# Tuning a minibinder against a bacterial carboxylesterase

The starting design is a 63-residue minibinder set against a pimeloyl-ACP methyl ester carboxylesterase from Streptosporangiaceae. Structures and binding changes alike are computed predictions, not measurements.

Target: MTMIESRGIAYDEAGRATGACADAVVLVHAGVADRRMWEHQFRTLAREHRVIRYDWRGHGESRDPGPEVCHHEDLLAVLDALHVRRAVLVGCSMGGGYGVEAALAAPGRVAGLALIGLPVRLVQPGTPV

Starting binder: PRLFNSPNDRPYLFRLGRDDTAYVVPAESPDEAIDAVLRDRGIDPDDFDPEEDGVRVAELPPQ

The two are predicted to dock like this:
Amino acid sequence: MTMIESRGIAYDEAGRATGACADAVVLVHAGVADRRMWEHQFRTLAREHRVIRYDWRGHGESRDPGPEVCHHEDLLAVLDALHVRRAVLVGCSMGGGYGVEAALAAPGRVAGLALIGLPVRLVQPGTPV
Amino acid sequence: PRLFNSPNDRPYLFRLGRDDTAYVVPAESPDEAIDAVLRDRGIDPDDFDPEEDGVRVAELPPQ
């Protein structure tokens, strides 16, 4: 078990980037779960990518949060603590929401989003008359 | 349907208030992206205030 002590965030890290894909992959668990929901994906993705999974605070082995917690800021802090300049975020349900909010707050840190169980809608621009 | 209809379009990520839905909008500006989502949602621009309604919009960087 490895911990980001400043925030009390437990995490696992495996693998390394290969070829042209230098961005890390960060797995963000659903609200009813912890980082262990990603066990299969963590092992599989680590074959070709640097993969990180963590327990957001209040879950798993992470510290319970105070009332001022901001989970997407914690996500960005995980990137900082692990020296991840830019990541693909894979998120489920509430964890997908934290990934989206991290991308809205810091788009330069997010190389892509893969969202499971979060509603996503593609909207085409237009100039209707 | 194609994600990008114009060579100047950029992918915008958008969320509104407490709505769980994330919107992906190919647009040339954040204002264009906002307008497109308002039309999709059927929201009258006259009844809308980006700060009060909790708009979060950002251009996703290119690969």

The binder's second strand pairs with a target strand, A22 and V24 making backbone hydrogen bonds to the target's P119, R121 and V123. Alongside, the binder's L13 and R15 rest on V100 and L104 of a target helix. Salt bridges join the binder's R15 and R56 to target E101, and its D40 to target R121.

Every mutation is in the binder. Each candidate is built from the parent sequence, the best so far, and replaces it only if predicted to bind better.

## 1. L3Q and A36L

L3, in a loop, packs on the target's L122, while the helical A36 grazes its V123, Q124 and P125. In simulations, this candidate binds far less favorably than the parent sequence and finds no reliable pose. A polar glutamine may suit L122 poorly, or the larger leucine may crowd the interface.

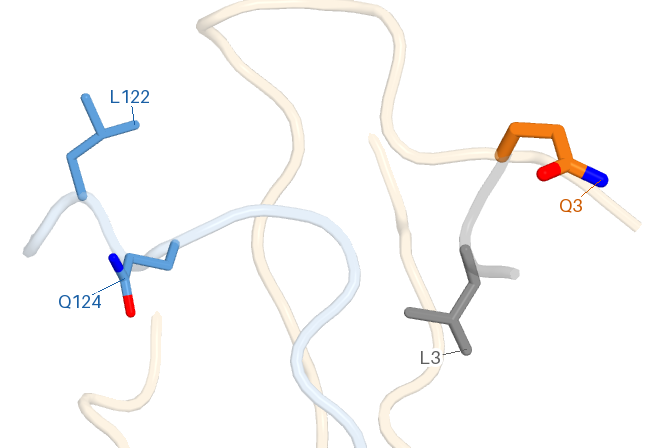
L3Q beside target L122 and Q124, with the old side chain gray, the new one orange and target residues blue. The close-ups each come from a single predicted structure, whose polar contacts are dashed; the text follows the consensus of the predictions, so the two can differ.

## 2. E32Y and V37I

Both sit in the binder's helix, E32 brushing the target's P125 and V37 its V123. The pair is predicted to be strongly detrimental, leaving the binder's placement uncertain. Such slight contacts do not explain so large a loss.

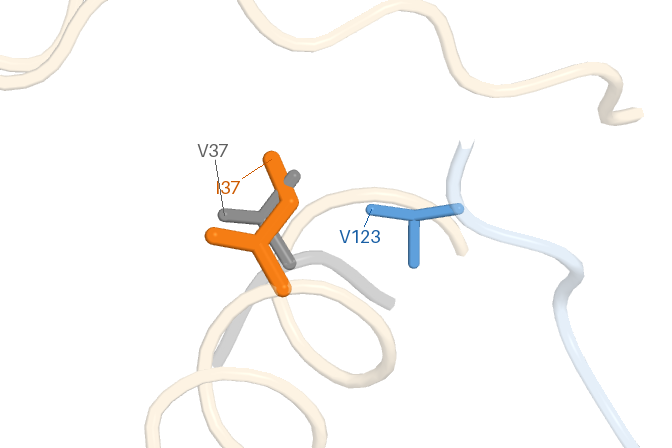
V37I beside target V123.

## 3. L13V and A22D

L13, on the first strand, packs on the target's V100 and L104; A22 touches V100 and pairs with P119 and R121. Predicted affinity drops sharply, and no convincing complex forms. Valine shortens a hydrophobic contact and aspartate puts a charge near V100, so either could be responsible.

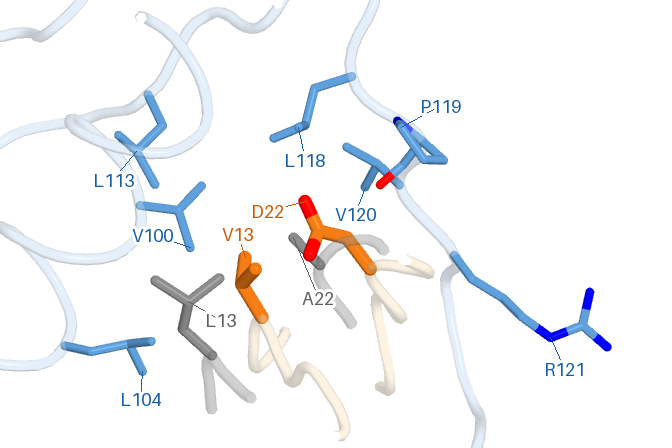
A22D and L13V, laid onto the parent's pose, with target V100, L104, L113 and L118 through R121.

## 4. V24A

V24 hydrogen bonds through its backbone to the target's R121 and V123, and packs on L122. The mutation greatly loosens the modelled grip, with no dependable pose remaining. Alanine keeps the same backbone groups, so the likely costs are lost packing and a weaker preference for strand geometry.

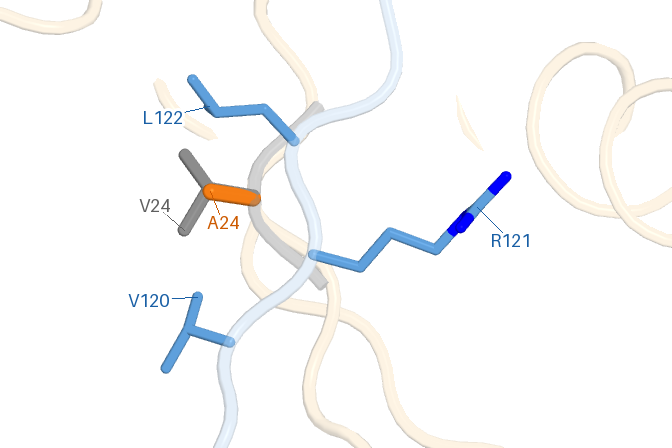
V24A with target V120, R121 and L122.

## 5. T21F and A22V

T21 rests on the target's P119, just before A22 begins the paired strand. Per the model, binding moves steeply downward and the pose becomes unreliable. Both replacements add bulk where the backbones approach closely, which may hold them apart.

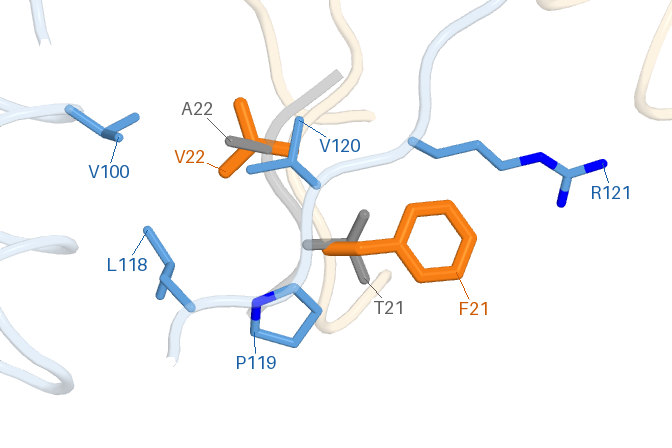
A22V and T21F with target V100 and L118 through R121.

## 6. L3F

The leucine lying against the target's L122 now changes alone. The simulated candidate binds much less favorably and has no trustworthy placement. Phenylalanine is hydrophobic too, so this contact seems to depend on leucine's size and shape.

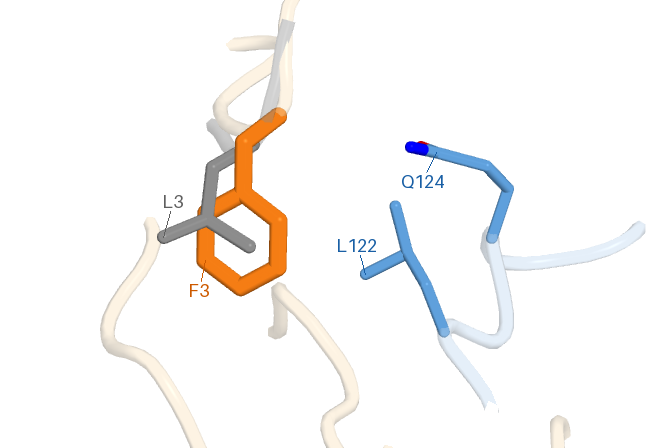
L3F beside target L122 and Q124.

## 7. V24I and R39K

V24 lies in the paired strand against the target's L122, and the helical R39 only skims its G126. Together the mutations are likely beneficial for binding, and this candidate becomes the parent sequence.

I24 keeps the backbone bonds to R121 and V123 and the packing on L122, while K39 makes no lasting target contact. Isoleucine preserves valine's strand-favoring branch and may fill the space better, which would fit the loss with alanine. Neither mutation is tested alone, however.

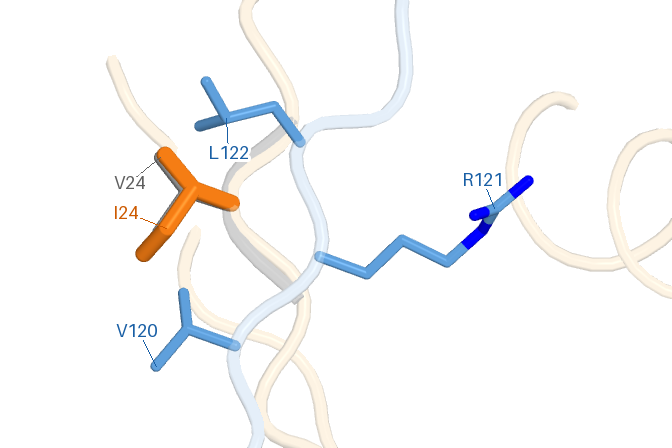
V24I with target V120, R121 and L122.

## 8. R15K and P26A

R15 lies across the target's V100 and L104 and forms a salt bridge with E101; P26, on the paired strand, packs on P125. Computed affinity falls far below the parent's, without a credible pose. Lysine keeps the charge but lacks arginine's reach and broad hydrogen-bonding tip, while alanine gives up proline's rigidity.

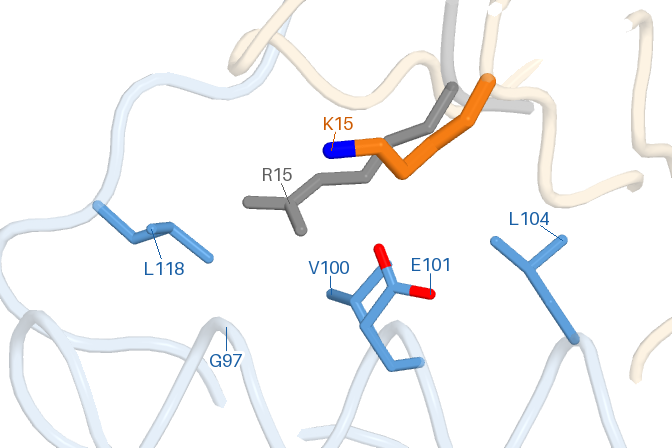
R15K with target G97, V100, E101, L104 and L118.

## 9. Y23F and A58V

Y23 packs on the target's R121 and V123, and A58, on the third strand, meets its L104 and P107. The predicted hold weakens drastically, and the binder no longer docks convincingly. The lost hydroxyl and the added bulk against the target helix are both plausible causes.

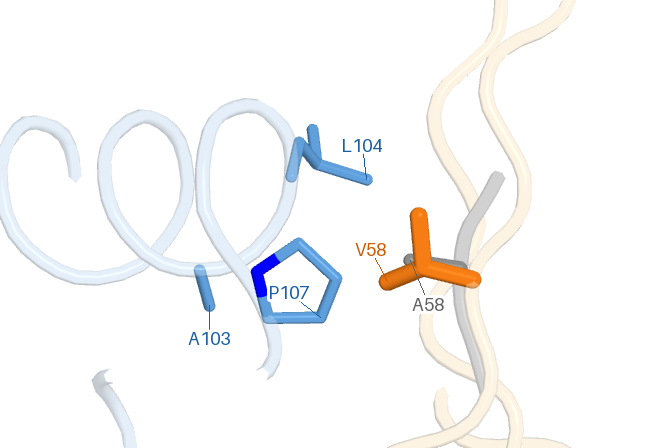
A58V with target A103, L104 and P107.

## 10. Y23F

Here the tyrosine over the target's R121 and V123 is the only residue changed. Modelled binding again plunges, with no settled pose. Removing the hydroxyl is therefore enough, so the previous candidate says little about A58V. The packing contacts do not reveal why the hydroxyl matters.

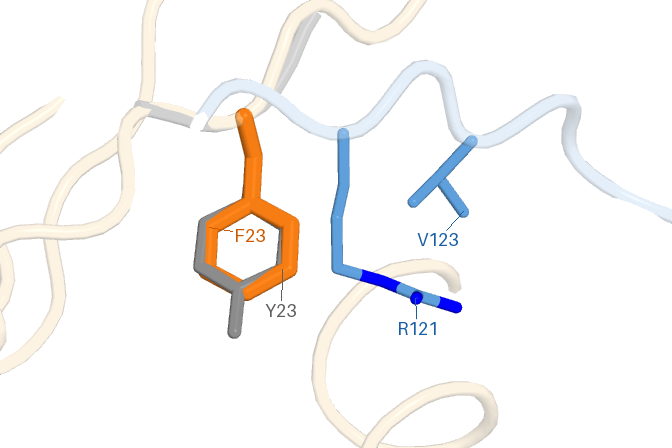
Y23F with target R121 and V123.

## 11. N5K

N5, in the N-terminal loop, hydrogen bonds to the target's Q124. In simulations, the candidate binds about as favorably as the parent sequence and is not kept. K5 bonds to the backbone of P125 instead, and the binder's D20 settles against P119. Trading one peripheral hydrogen bond for another probably changes little.

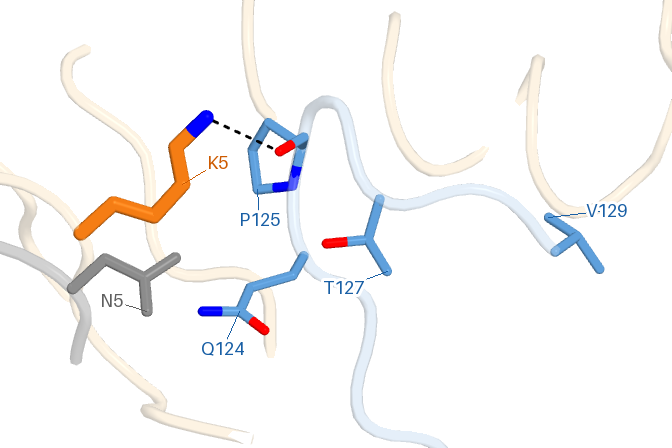
N5K with target Q124, P125, T127 and V129.

## 12. L13I

In the current parent, L13 nestles among the target's V100, A103, L104 and L113. The mutation is expected to harm binding severely, and yields no reliable complex. Isoleucine has the same volume but branches nearer the backbone, suggesting that this patch selects for shape.

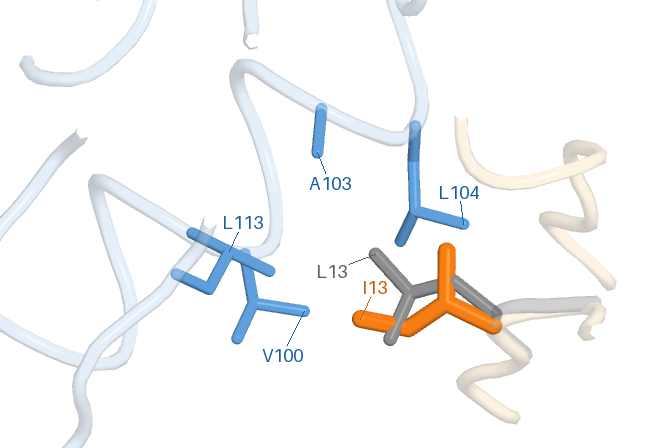
L13I with target V100, A103, L104 and L113.

## 13. N5K and P26A

These replace the asparagine bonded to the target's Q124 and the proline resting on its P125. Predicted affinity is essentially flat, so the parent stays. K5 has no persistent target contact, and A26 makes a backbone hydrogen bond to V123, plausibly through the amide hydrogen that proline lacks. Since P26A is tolerated here, R15K becomes the likelier cause of the loss in candidate 8.

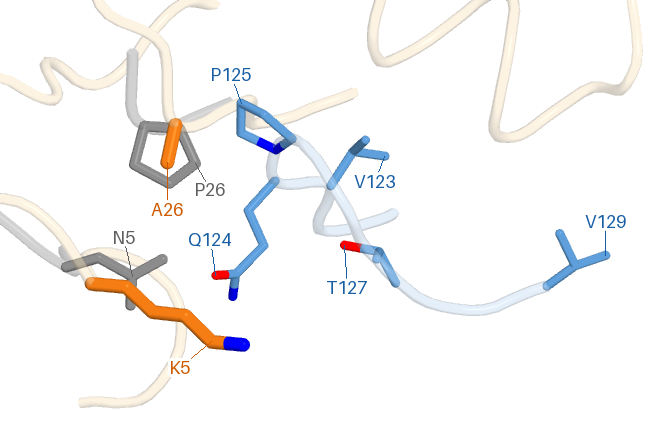
P26A and N5K with target V123, Q124, P125, T127 and V129.

## 14. D20P and A58V

The loop residue D20 lightly touches the target's L118 and P119, while A58 faces its L104 and P107. The computed grip becomes far looser and the placement uncertain. Proline may distort the approach to the paired strand, or valine may crowd the target helix; the effects cannot be separated.

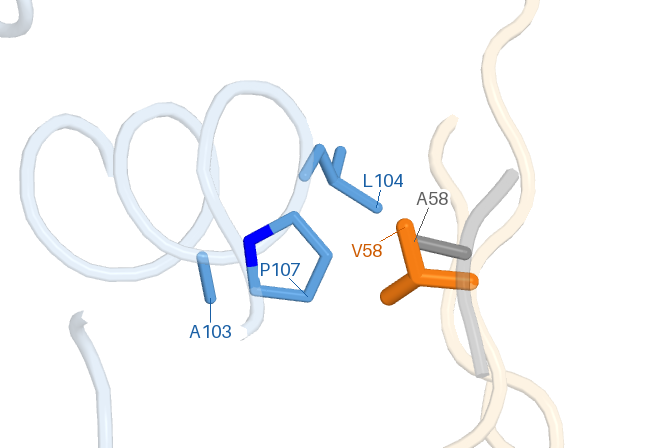
A58V with target A103, L104 and P107.

## 15. L13Y

This mutation returns to the leucine among the target's V100, A103, L104 and L113. Per the model, binding declines steeply, with no convincing pose. Tyrosine is probably too large and polar here. Together with the isoleucine result, that suggests a close fit around leucine.

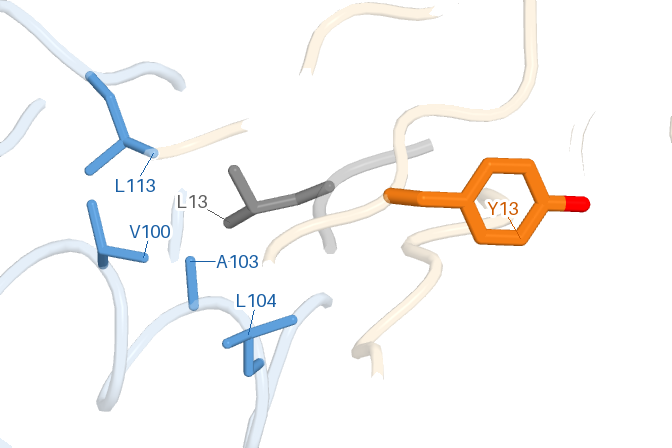
L13Y, laid onto the parent's pose, with target V100, A103, L104 and L113.

## 16. L60W

L60, in the C-terminal loop, has no steady contact with the target. The simulated candidate binds far more favorably and becomes the parent sequence.

W60 packs on the target's A103, P107, V110, G112 and L113, and hydrogen bonds to the backbone of V110. The binder's P62 also comes to rest on P107, and its D20 on P119. The broad indole apparently reaches a largely nonpolar surface that leucine left unused, and its ring NH can serve a backbone carbonyl there.

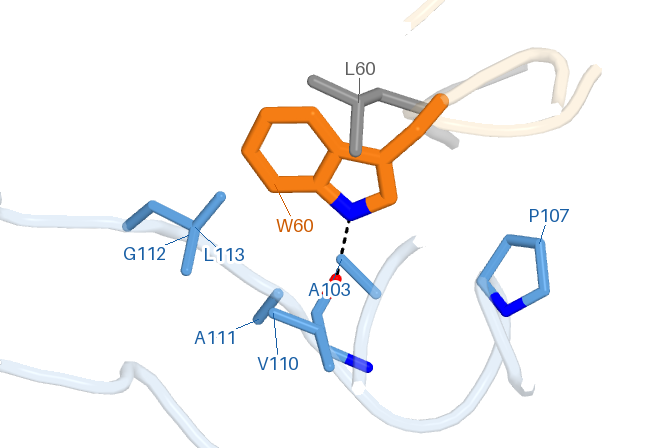
L60W with target A103, P107 and V110 through L113.

## 17. N5L

In this parent, N5 hydrogen bonds to the backbone of the target's P125. The mutation is predicted to be roughly neutral and is not carried forward. L5 only brushes Q124, while the binder's L3 gains packing on that residue. As with lysine, the hydrogen bond at position 5 appears dispensable.

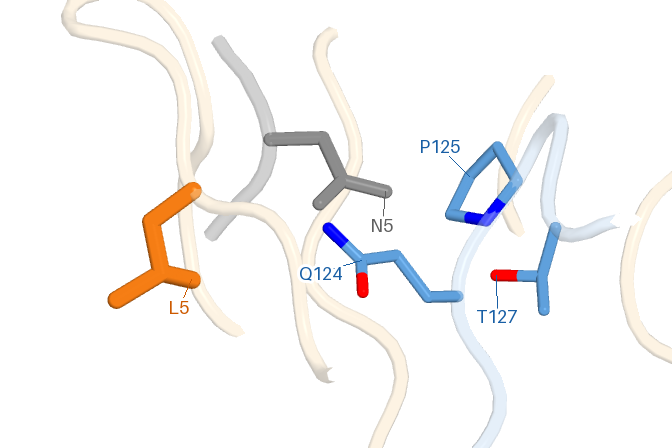
N5L with target Q124, P125 and T127.

## What this target wants

The best design is candidate 16, carrying V24I, R39K and L60W. It is predicted to bind far better than the starting design, with a confidently modelled interface.

Final binder: PRLFNSPNDRPYLFRLGRDDTAYIVPAESPDEAIDAVLKDRGIDPDDFDPEEDGVRVAEWPPQ

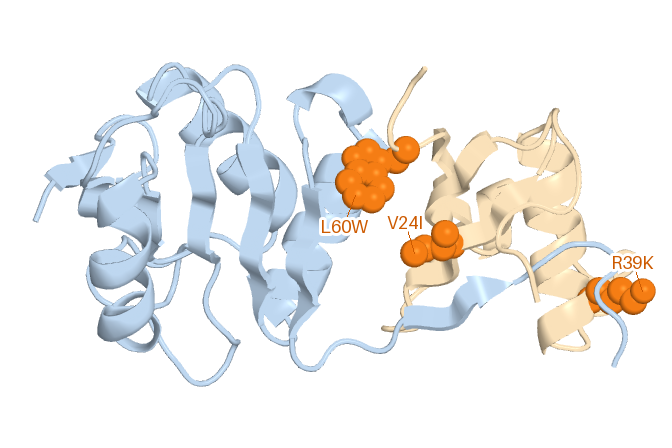
The whole final complex, with the target pale blue, the binder pale orange and side chains that differ from the start as orange spheres.

The predictions favor a binder strand paired with the target's P119 to V123, with a small residue such as alanine at 22, tyrosine at 23 and a branched hydrophobe at 24. Isoleucine, in the best design, packs there on the target's V120 and L122. They also favor leucine at 3 against target L122, leucine at 13 against the target helix, and probably arginine at 15 for target E101. The salt bridges from the binder's D40 and R56 persist but are untested. The largest predicted gain comes from tryptophan at 60, covering the patch between the target's A103 and L113.

Binder position 5 is permissive, and 26 appears to accept alanine. The predictions argue against shrinking position 24, reshaping the leucines at 3 and 13, or removing the hydroxyl at 23. Added bulk or charge at 22 and valine at 58 are also suspect, although they appear only alongside other mutations.